# A nanobody against a DUF1657 domain-containing protein

The target was a DUF1657 domain-containing protein from Jeotgalibacillus sp. S-D1.

Target sequence: MYISGLTIEVNTMKAADIRACLVNLKKVENSLADLSLKTTNIKEKKVYHDSMLTVSEVINDIKDRLIRIEETPVPSKSN

Starting nanobody, numbered sequentially along the chain: QVQLQESGGGLVQPGGSLRLSCAASGSTFNIIRVGWYRQDPGKGRELVALIAVNGIIRYAGSVKGRFTISRDNAKNTVYLEMSSLKPEDTAVYYCNAKVRVGPGSFEDFWGQGTQVTVSS

Backbone model:
Amino acid sequence: MYISGLTIEVNTMKAADIRACLVNLKKVENSLADLSLKTTNIKEKKVYHDSMLTVSEVINDIKDRLIRIEETPVPSKSN
Amino acid sequence: QVQLQESGGGLVQPGGSLRLSCAASGSTFNIIRVGWYRQDPGKGRELVALIAVNGIIRYAGSVKGRFTISRDNAKNTVYLEMSSLKPEDTAVYYCNAKVRVGPGSFEDFWGQGTQVTVSS
């Protein structure tokens, strides 16, 4: 039984789903940026900008996790 | 471009307290999170604490319950309150800001570091 072979296949499937999620998150990020630019109400503008940055932080976190998944599991770098 | 200036480091006895400050200047509107990292001589750098733009806070397990991160948005400053300090907390402490520079694109900015020494 090839545990590393199975792990590689599972990671490839997870990576594709995560990449699809990132595409959608980037669309949301862009929509919030556009709303922030279009509104003239200062309080609403701040809400959209802060929301955009929250989505950006989520995108960053997910990108970090994708890097970890794609680095696996051809034996860990230090083993 | 973001500039970070740390302060508040020093020499303290075990059980003592220190407050580190990280003042941010420049293009701070797009900072998505600020964190404190530390580096021992001969070891890699480790995350100590971070605070995200949405207020979510994370701590390394080794400092949870002893350190508190907080933010003052009016001063563009993030603080690390360190209490119950141990010799193991001795390190250079660095402030990091992660900044959105475009759609899904980020850059890291670092301060110069401030030394914390916990010794009898």

Every structure here, and every gain, loss or lack of change, was estimated by computation rather than measured.

## The CDR loops against the target's helices

Round 1 applied G104R/F106M to the starting nanobody and gave a large predicted loss. In CDR3, the backbone of Gly104 had hydrogen-bonded to target Glu29 and Lys63, while Phe106 lay against target Ser56, Ile59 and Asn60. The variant could not be placed reliably. Crowding at 104 or removal of the ring at 106 may have been responsible.

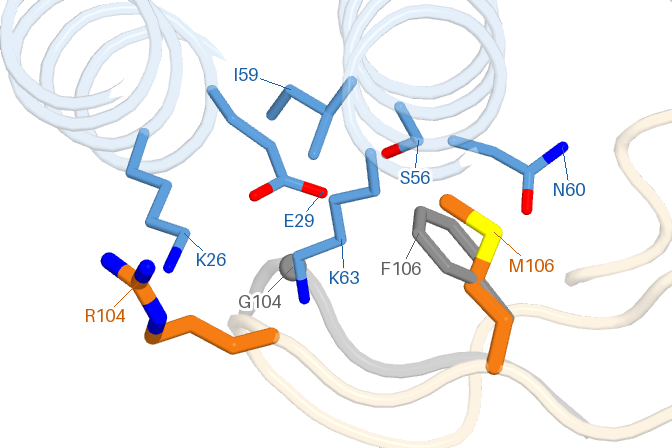
G104R/F106M overlaid on the earlier pose near target Glu29, Ile59 and Lys63, with old side chains gray, new ones orange and target residues blue. The close-ups each come from a single predicted structure, whose polar contacts are dashed; a bond that most other predictions lack is treated as absent in the text.

N30A/V53M, in round 2, was computed to be strongly unfavorable. Binder Asn30 in CDR1 had only grazed target His49, Met52 and Leu53, and Val53 in CDR2 had made a hydrophobic contact with that leucine. With no dependable pose for the variant, the effects of the shorter alanine and longer methionine could not be separated.

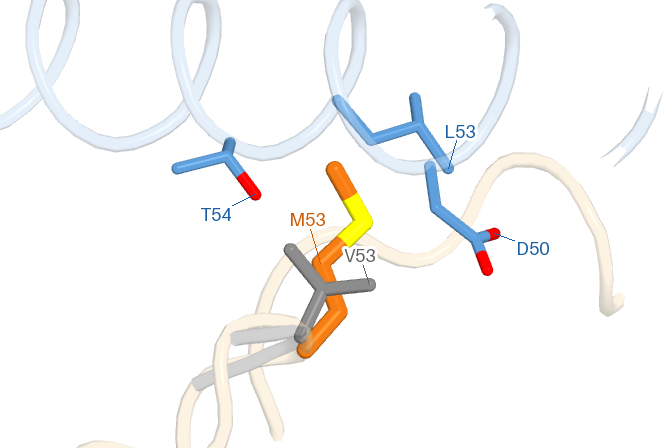
V53M overlaid on the earlier pose beside target Asp50, Leu53 and Thr54.

Round 3 brought R33Y/R100Y, which the model made far less likely to bind. Arg33 in CDR1 had formed a salt bridge with target Glu57. Arg100 in CDR3 had formed one with target Glu29, also touching Met52 and Leu53 and hydrogen-bonding to Ser56. Neutral tyrosines could preserve neither charge pair, and no clear pose emerged. The starting nanobody remained the working design.

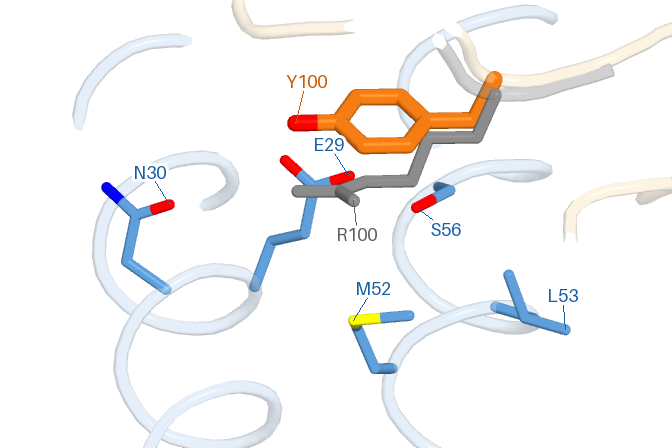
R100Y overlaid on the earlier pose among target Glu29, Met52, Leu53 and Ser56.

In round 4, V53H/R100Y produced a predicted gain and became the working design. Binder His53 kept valine's contact with target Leu53 and added a hydrogen bond to Asp50, a natural partner for its polar ring. Tyr100 rested on target Glu29 and Met52 without arginine's polar bonds, and binder Ile32 lost contact with target Leu53 and Glu57. Neither edit could be credited alone, but the charge at 100 was evidently dispensable here, casting suspicion on R33Y in round 3.

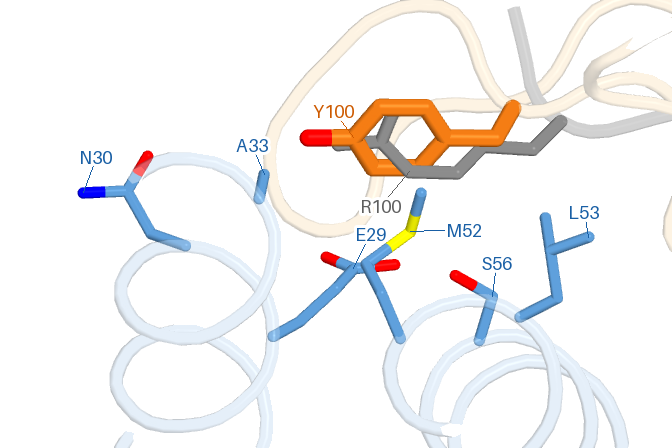
R100Y beside target Glu29, Met52, Leu53 and Ser56.

## The His49 edge and the acidic patch

F29L/R58H was computed to be unfavorable in round 5. Binder Phe29 had packed against target His49, whereas leucine made a backbone hydrogen bond to it instead. In CDR2, Arg58 had formed a salt bridge with target Asp61, but the shorter, mostly neutral histidine held no lasting contact. Binder Ile32 regained target Glu57, apparently too little compensation.

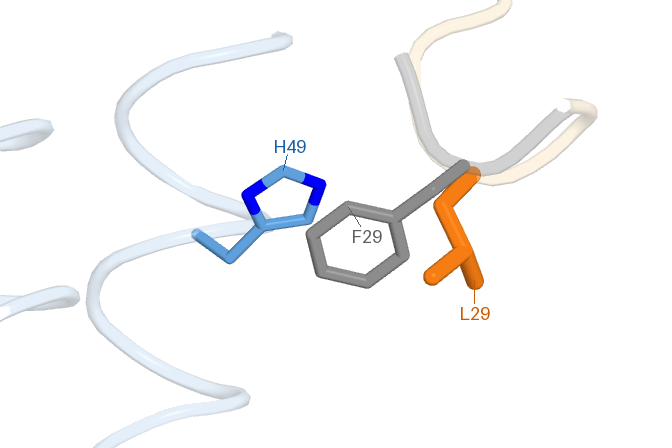
F29L next to target His49.

Round 6, N30S/P103S, brought a large predicted loss. In the working design, binder Asn30 hydrogen-bonded to target His49, and Pro103 in CDR3 leaned on the target's own Asn30. The variant's position was uncertain. Serine may have been too short at 30, or too flexible a substitute for proline at 103.

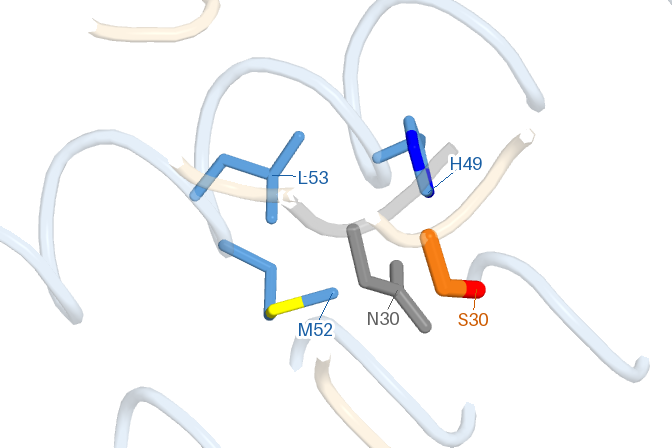
N30S near target His49, Met52 and Leu53.

After F29L/G102T in round 7, the nanobody was less likely to bind, by the model. Leu29 again exchanged packing on target His49 for a backbone hydrogen bond, while binder position 102 only brushed target Glu29 with either residue. The repetition suggested that an aromatic ring suited position 29, although threonine could also have strained CDR3.

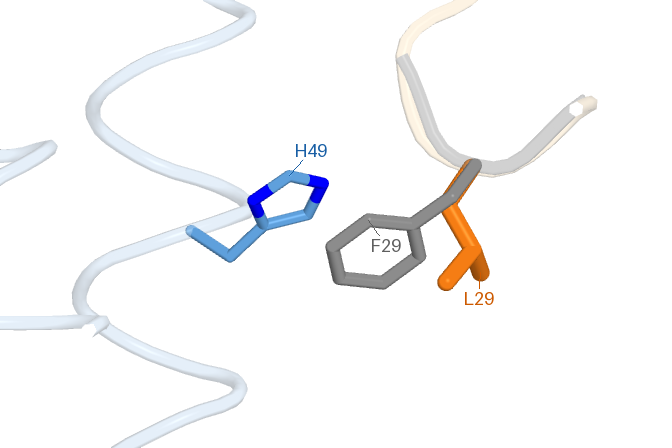
F29L alongside target His49.

R33G/K98I proved strongly unfavorable in the computation for round 8. Binder Arg33 had been salt-bridged to target Glu57 and Asp61, and Lys98 in CDR3 had lain against target Asn60. No credible pose was found. Removing positive charge opposite this acidic patch was a plausible cause, consistent with round 3.

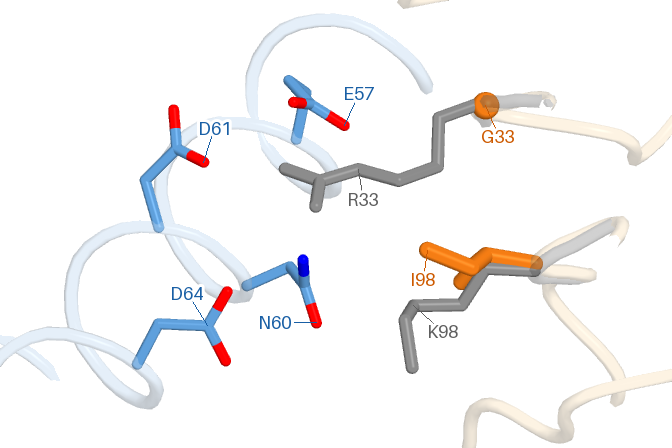
R33G/K98I overlaid on the earlier pose facing target Glu57, Asn60, Asp61 and Asp64.

## The CDR3 glycines and the contacts of CDR1 and CDR2

Round 9 tested G102A/G104F, with a predicted loss. Binder Ala102 lacked even glycine's faint contact with target Glu29. Phe104, however, kept the backbone hydrogen bonds to target Glu29 and Lys63 and added packing against Leu22, Lys26, Ile59 and Lys63. These richer contacts did not explain the result. The loop may have needed a backbone shape that glycine adopts more easily.

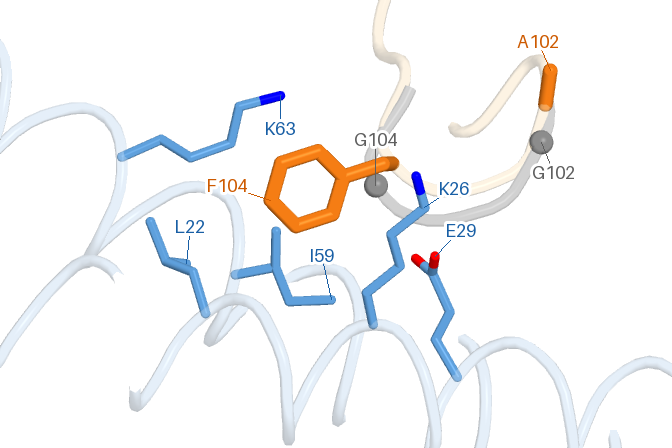
G102A/G104F near target Leu22, Lys26, Glu29, Ile59 and Lys63.

F29Y/I32V, in round 10, was computed to be favorable and was carried forward. Tyr29 preserved the aromatic contact with target His49. Ile32 had touched target Ser56 and Asn60, while the smaller valine touched Ser56 and Glu57. Trimming this side chain may have let CDR1 sit more comfortably on the helix, but the tyrosine could equally have contributed.

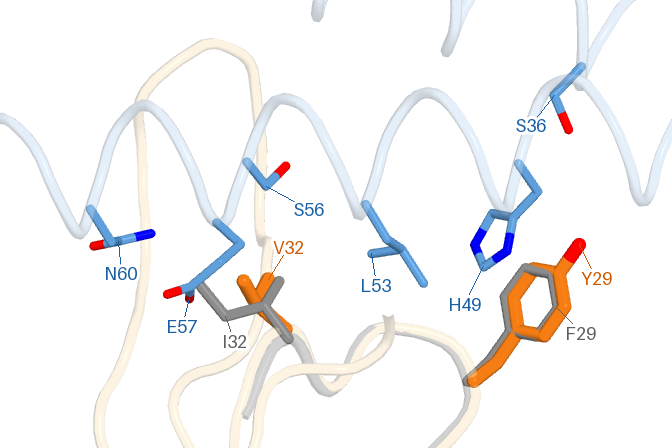
F29Y/I32V beside target His49, Ser56, Glu57 and Asn60.

With Y29F/H53E in round 11 came a large predicted loss. Binder Tyr29 had rested on target His49, and His53 had hydrogen-bonded to target Asp50 while touching Leu53. The variant had no reliable pose. Since earlier working designs had accommodated Phe29, the likelier cause was glutamate, whose negative charge would repel Asp50.

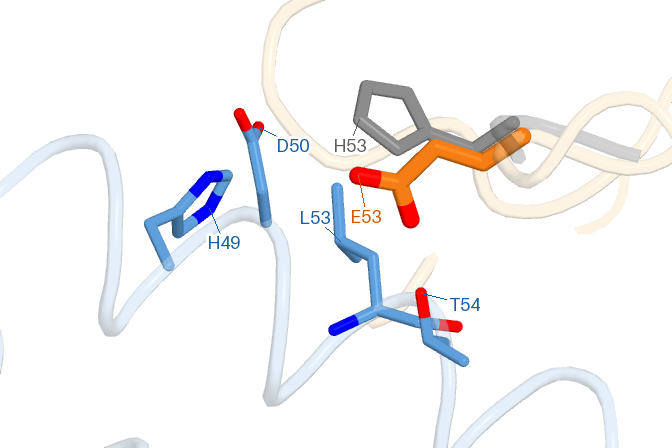
H53E overlaid on the earlier pose near target His49, Asp50 and Leu53.

## The surface around Glu29 and Asn60

Round 12 made the single edit F106Y, a predicted gain that joined the working design. Tyrosine retained phenylalanine's packing on target Ser56, Ile59 and Asn60 and added a hydrogen bond to Glu29, presumably through its hydroxyl. That appeared to outweigh the loss of the backbone bond from binder Gly104 to target Lys63.

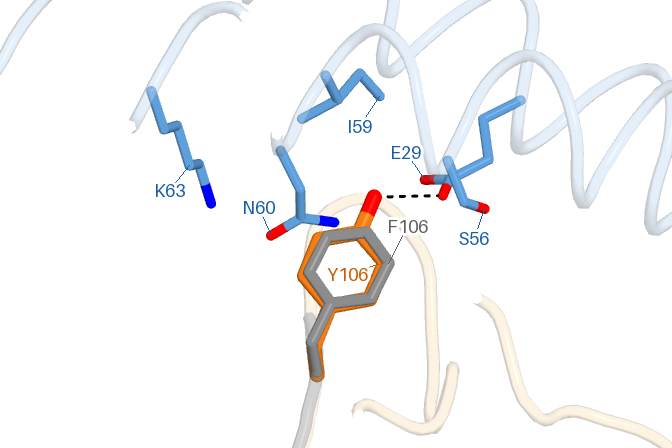
F106Y among target Glu29, Ser56, Ile59 and Asn60.

H53V/Y106N left the nanobody less likely to bind in round 13, by the model. Val53 still touched target Asp50 and Leu53 but lacked histidine's hydrogen bond. Asn106 bonded to target Ser56 and stayed against Asn60, giving up Glu29 and Ile59. The nanobody shifted, gaining contacts through CDR1 while binder Val32, Arg33 and Ala52 lost their links to target Ser56, Asp64 and Glu57, respectively. Either removed ring may have helped hold it in place.

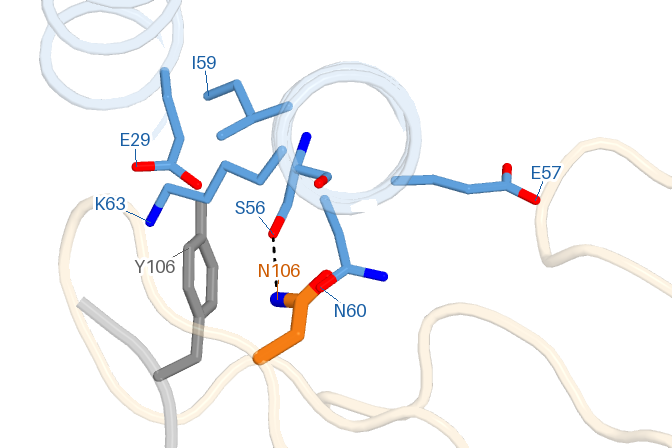
Y106N near target Glu29, Ser56, Ile59 and Asn60.

In round 14, P103A/Y106W was computed to be strongly unfavorable. Ala103 only skimmed target Glu29 and Asn30, where proline had packed on Asn30. Trp106 hydrogen-bonded to target Ser56 and lay on Glu57 and Asn60, leaving Glu29 and Ile59. The pose moved again, and binder Arg33 traded target Asp64 for Asp61. Tryptophan may have been too bulky for tyrosine's site, though losing proline's rigidity could also have mattered.

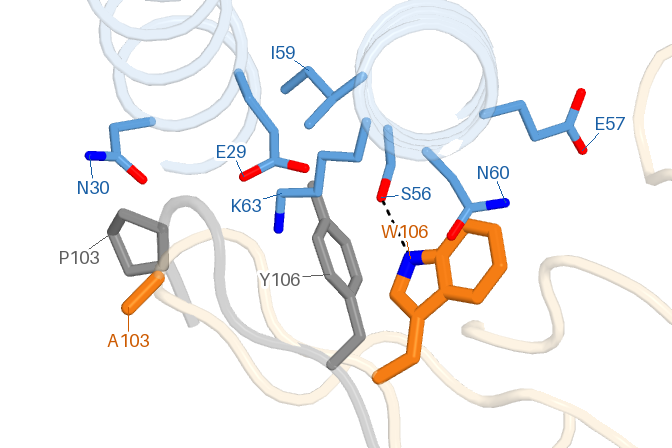
P103A/Y106W near target Glu29, Asn30, Ser56, Glu57 and Asn60.

G104H alone gave a predicted loss in round 15. Histidine touched target Lys26 and hydrogen-bonded to target Asn30, and binder Arg33 gained packing on Glu57, but the backbone bond from position 104 to target Glu29 disappeared. Because Phe104 had kept that bond in another losing variant, a preference for glycine's small size or backbone freedom better fitted all the replacements.

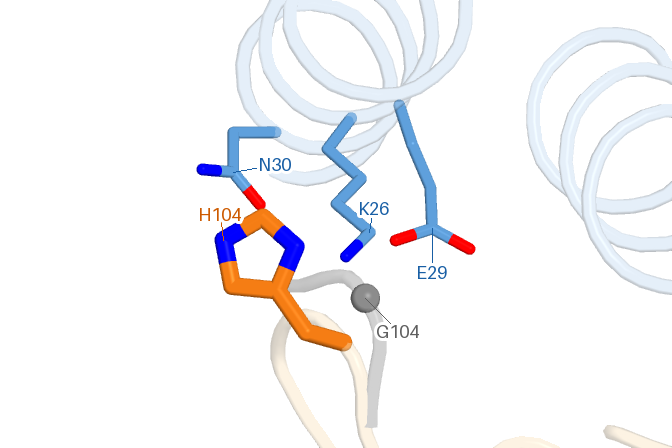
G104H beside target Lys26, Glu29 and Asn30.

## The acidic residues opposite CDR1 and CDR2

Round 16 introduced R33K/N54R, which was computed to be unfavorable. Arg33 had formed salt bridges with target Glu57 and Asp64 and packed on Asn60, whereas lysine came only loosely near Asn60, Asp61 and Asp64. Binder Asn54 had scarcely met target Thr54, while Arg54 reached Asp50 and hydrogen-bonded to Ser51. Binder Gly104 recovered its bond to target Lys63, but Arg58 lost its salt bridge to Asp64. Charge alone seemed insufficient at 33, perhaps because lysine lacks arginine's broad guanidinium group.

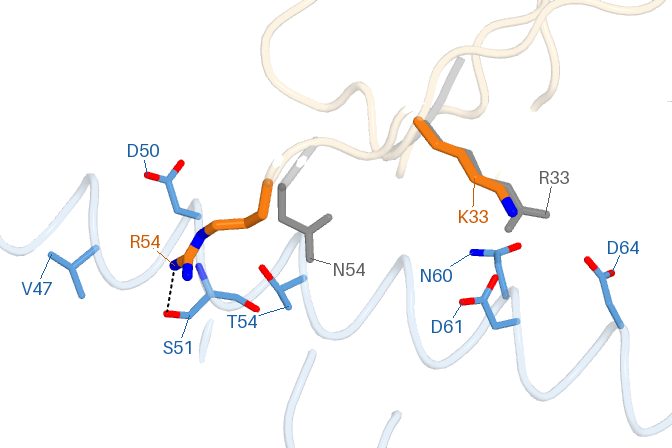
R33K/N54R near target Asp50, Ser51, Asn60, Asp61 and Asp64.

## What the target wants from a binder

The best design was the working design from round 12, carrying F29Y/I32V/V53H/R100Y/F106Y. It had a confidently modelled interface and a large predicted gain over the start.

Final sequence: QVQLQESGGGLVQPGGSLRLSCAASGSTYNIVRVGWYRQDPGKGRELVALIAHNGIIRYAGSVKGRFTISRDNAKNTVYLEMSSLKPEDTAVYYCNAKVYVGPGSYEDFWGQGTQVTVSS

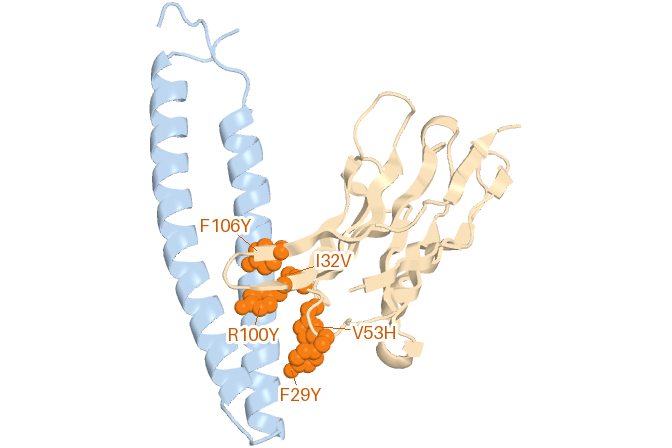
The whole final complex, with the target pale blue, the binder pale orange and the side chains that differ from the start as orange spheres.

The predictions favored arginines at binder positions 33 and 58, facing the acidic patch of target Glu57, Asp61 and Asp64. Nearby, small binder residues Val32 and Ala52 rested on Glu57, and Lys98 on Asn60. Toward target His49, they favored an aromatic ring at binder 29 and the hydrogen-bonding asparagine at 30. Histidine at binder 53 served both target Asp50 and Leu53.

In CDR3, the clearest preference was for tyrosine at 106, packing on target Ile59 and its neighbors while hydrogen-bonding to Glu29. Tyr100 covered target Glu29 and Met52, and the loop fared best with Gly102, Pro103 and Gly104 intact.

Only F106Y and G104H were tested alone, so the other preferences were less certain. With that caveat, the predictions argued against replacing the arginines at the acidic patch, placing a negative charge beside target Asp50, using leucine at binder 29, departing from tyrosine's size at 106, or putting side chains on the CDR3 glycines, even when these added contacts.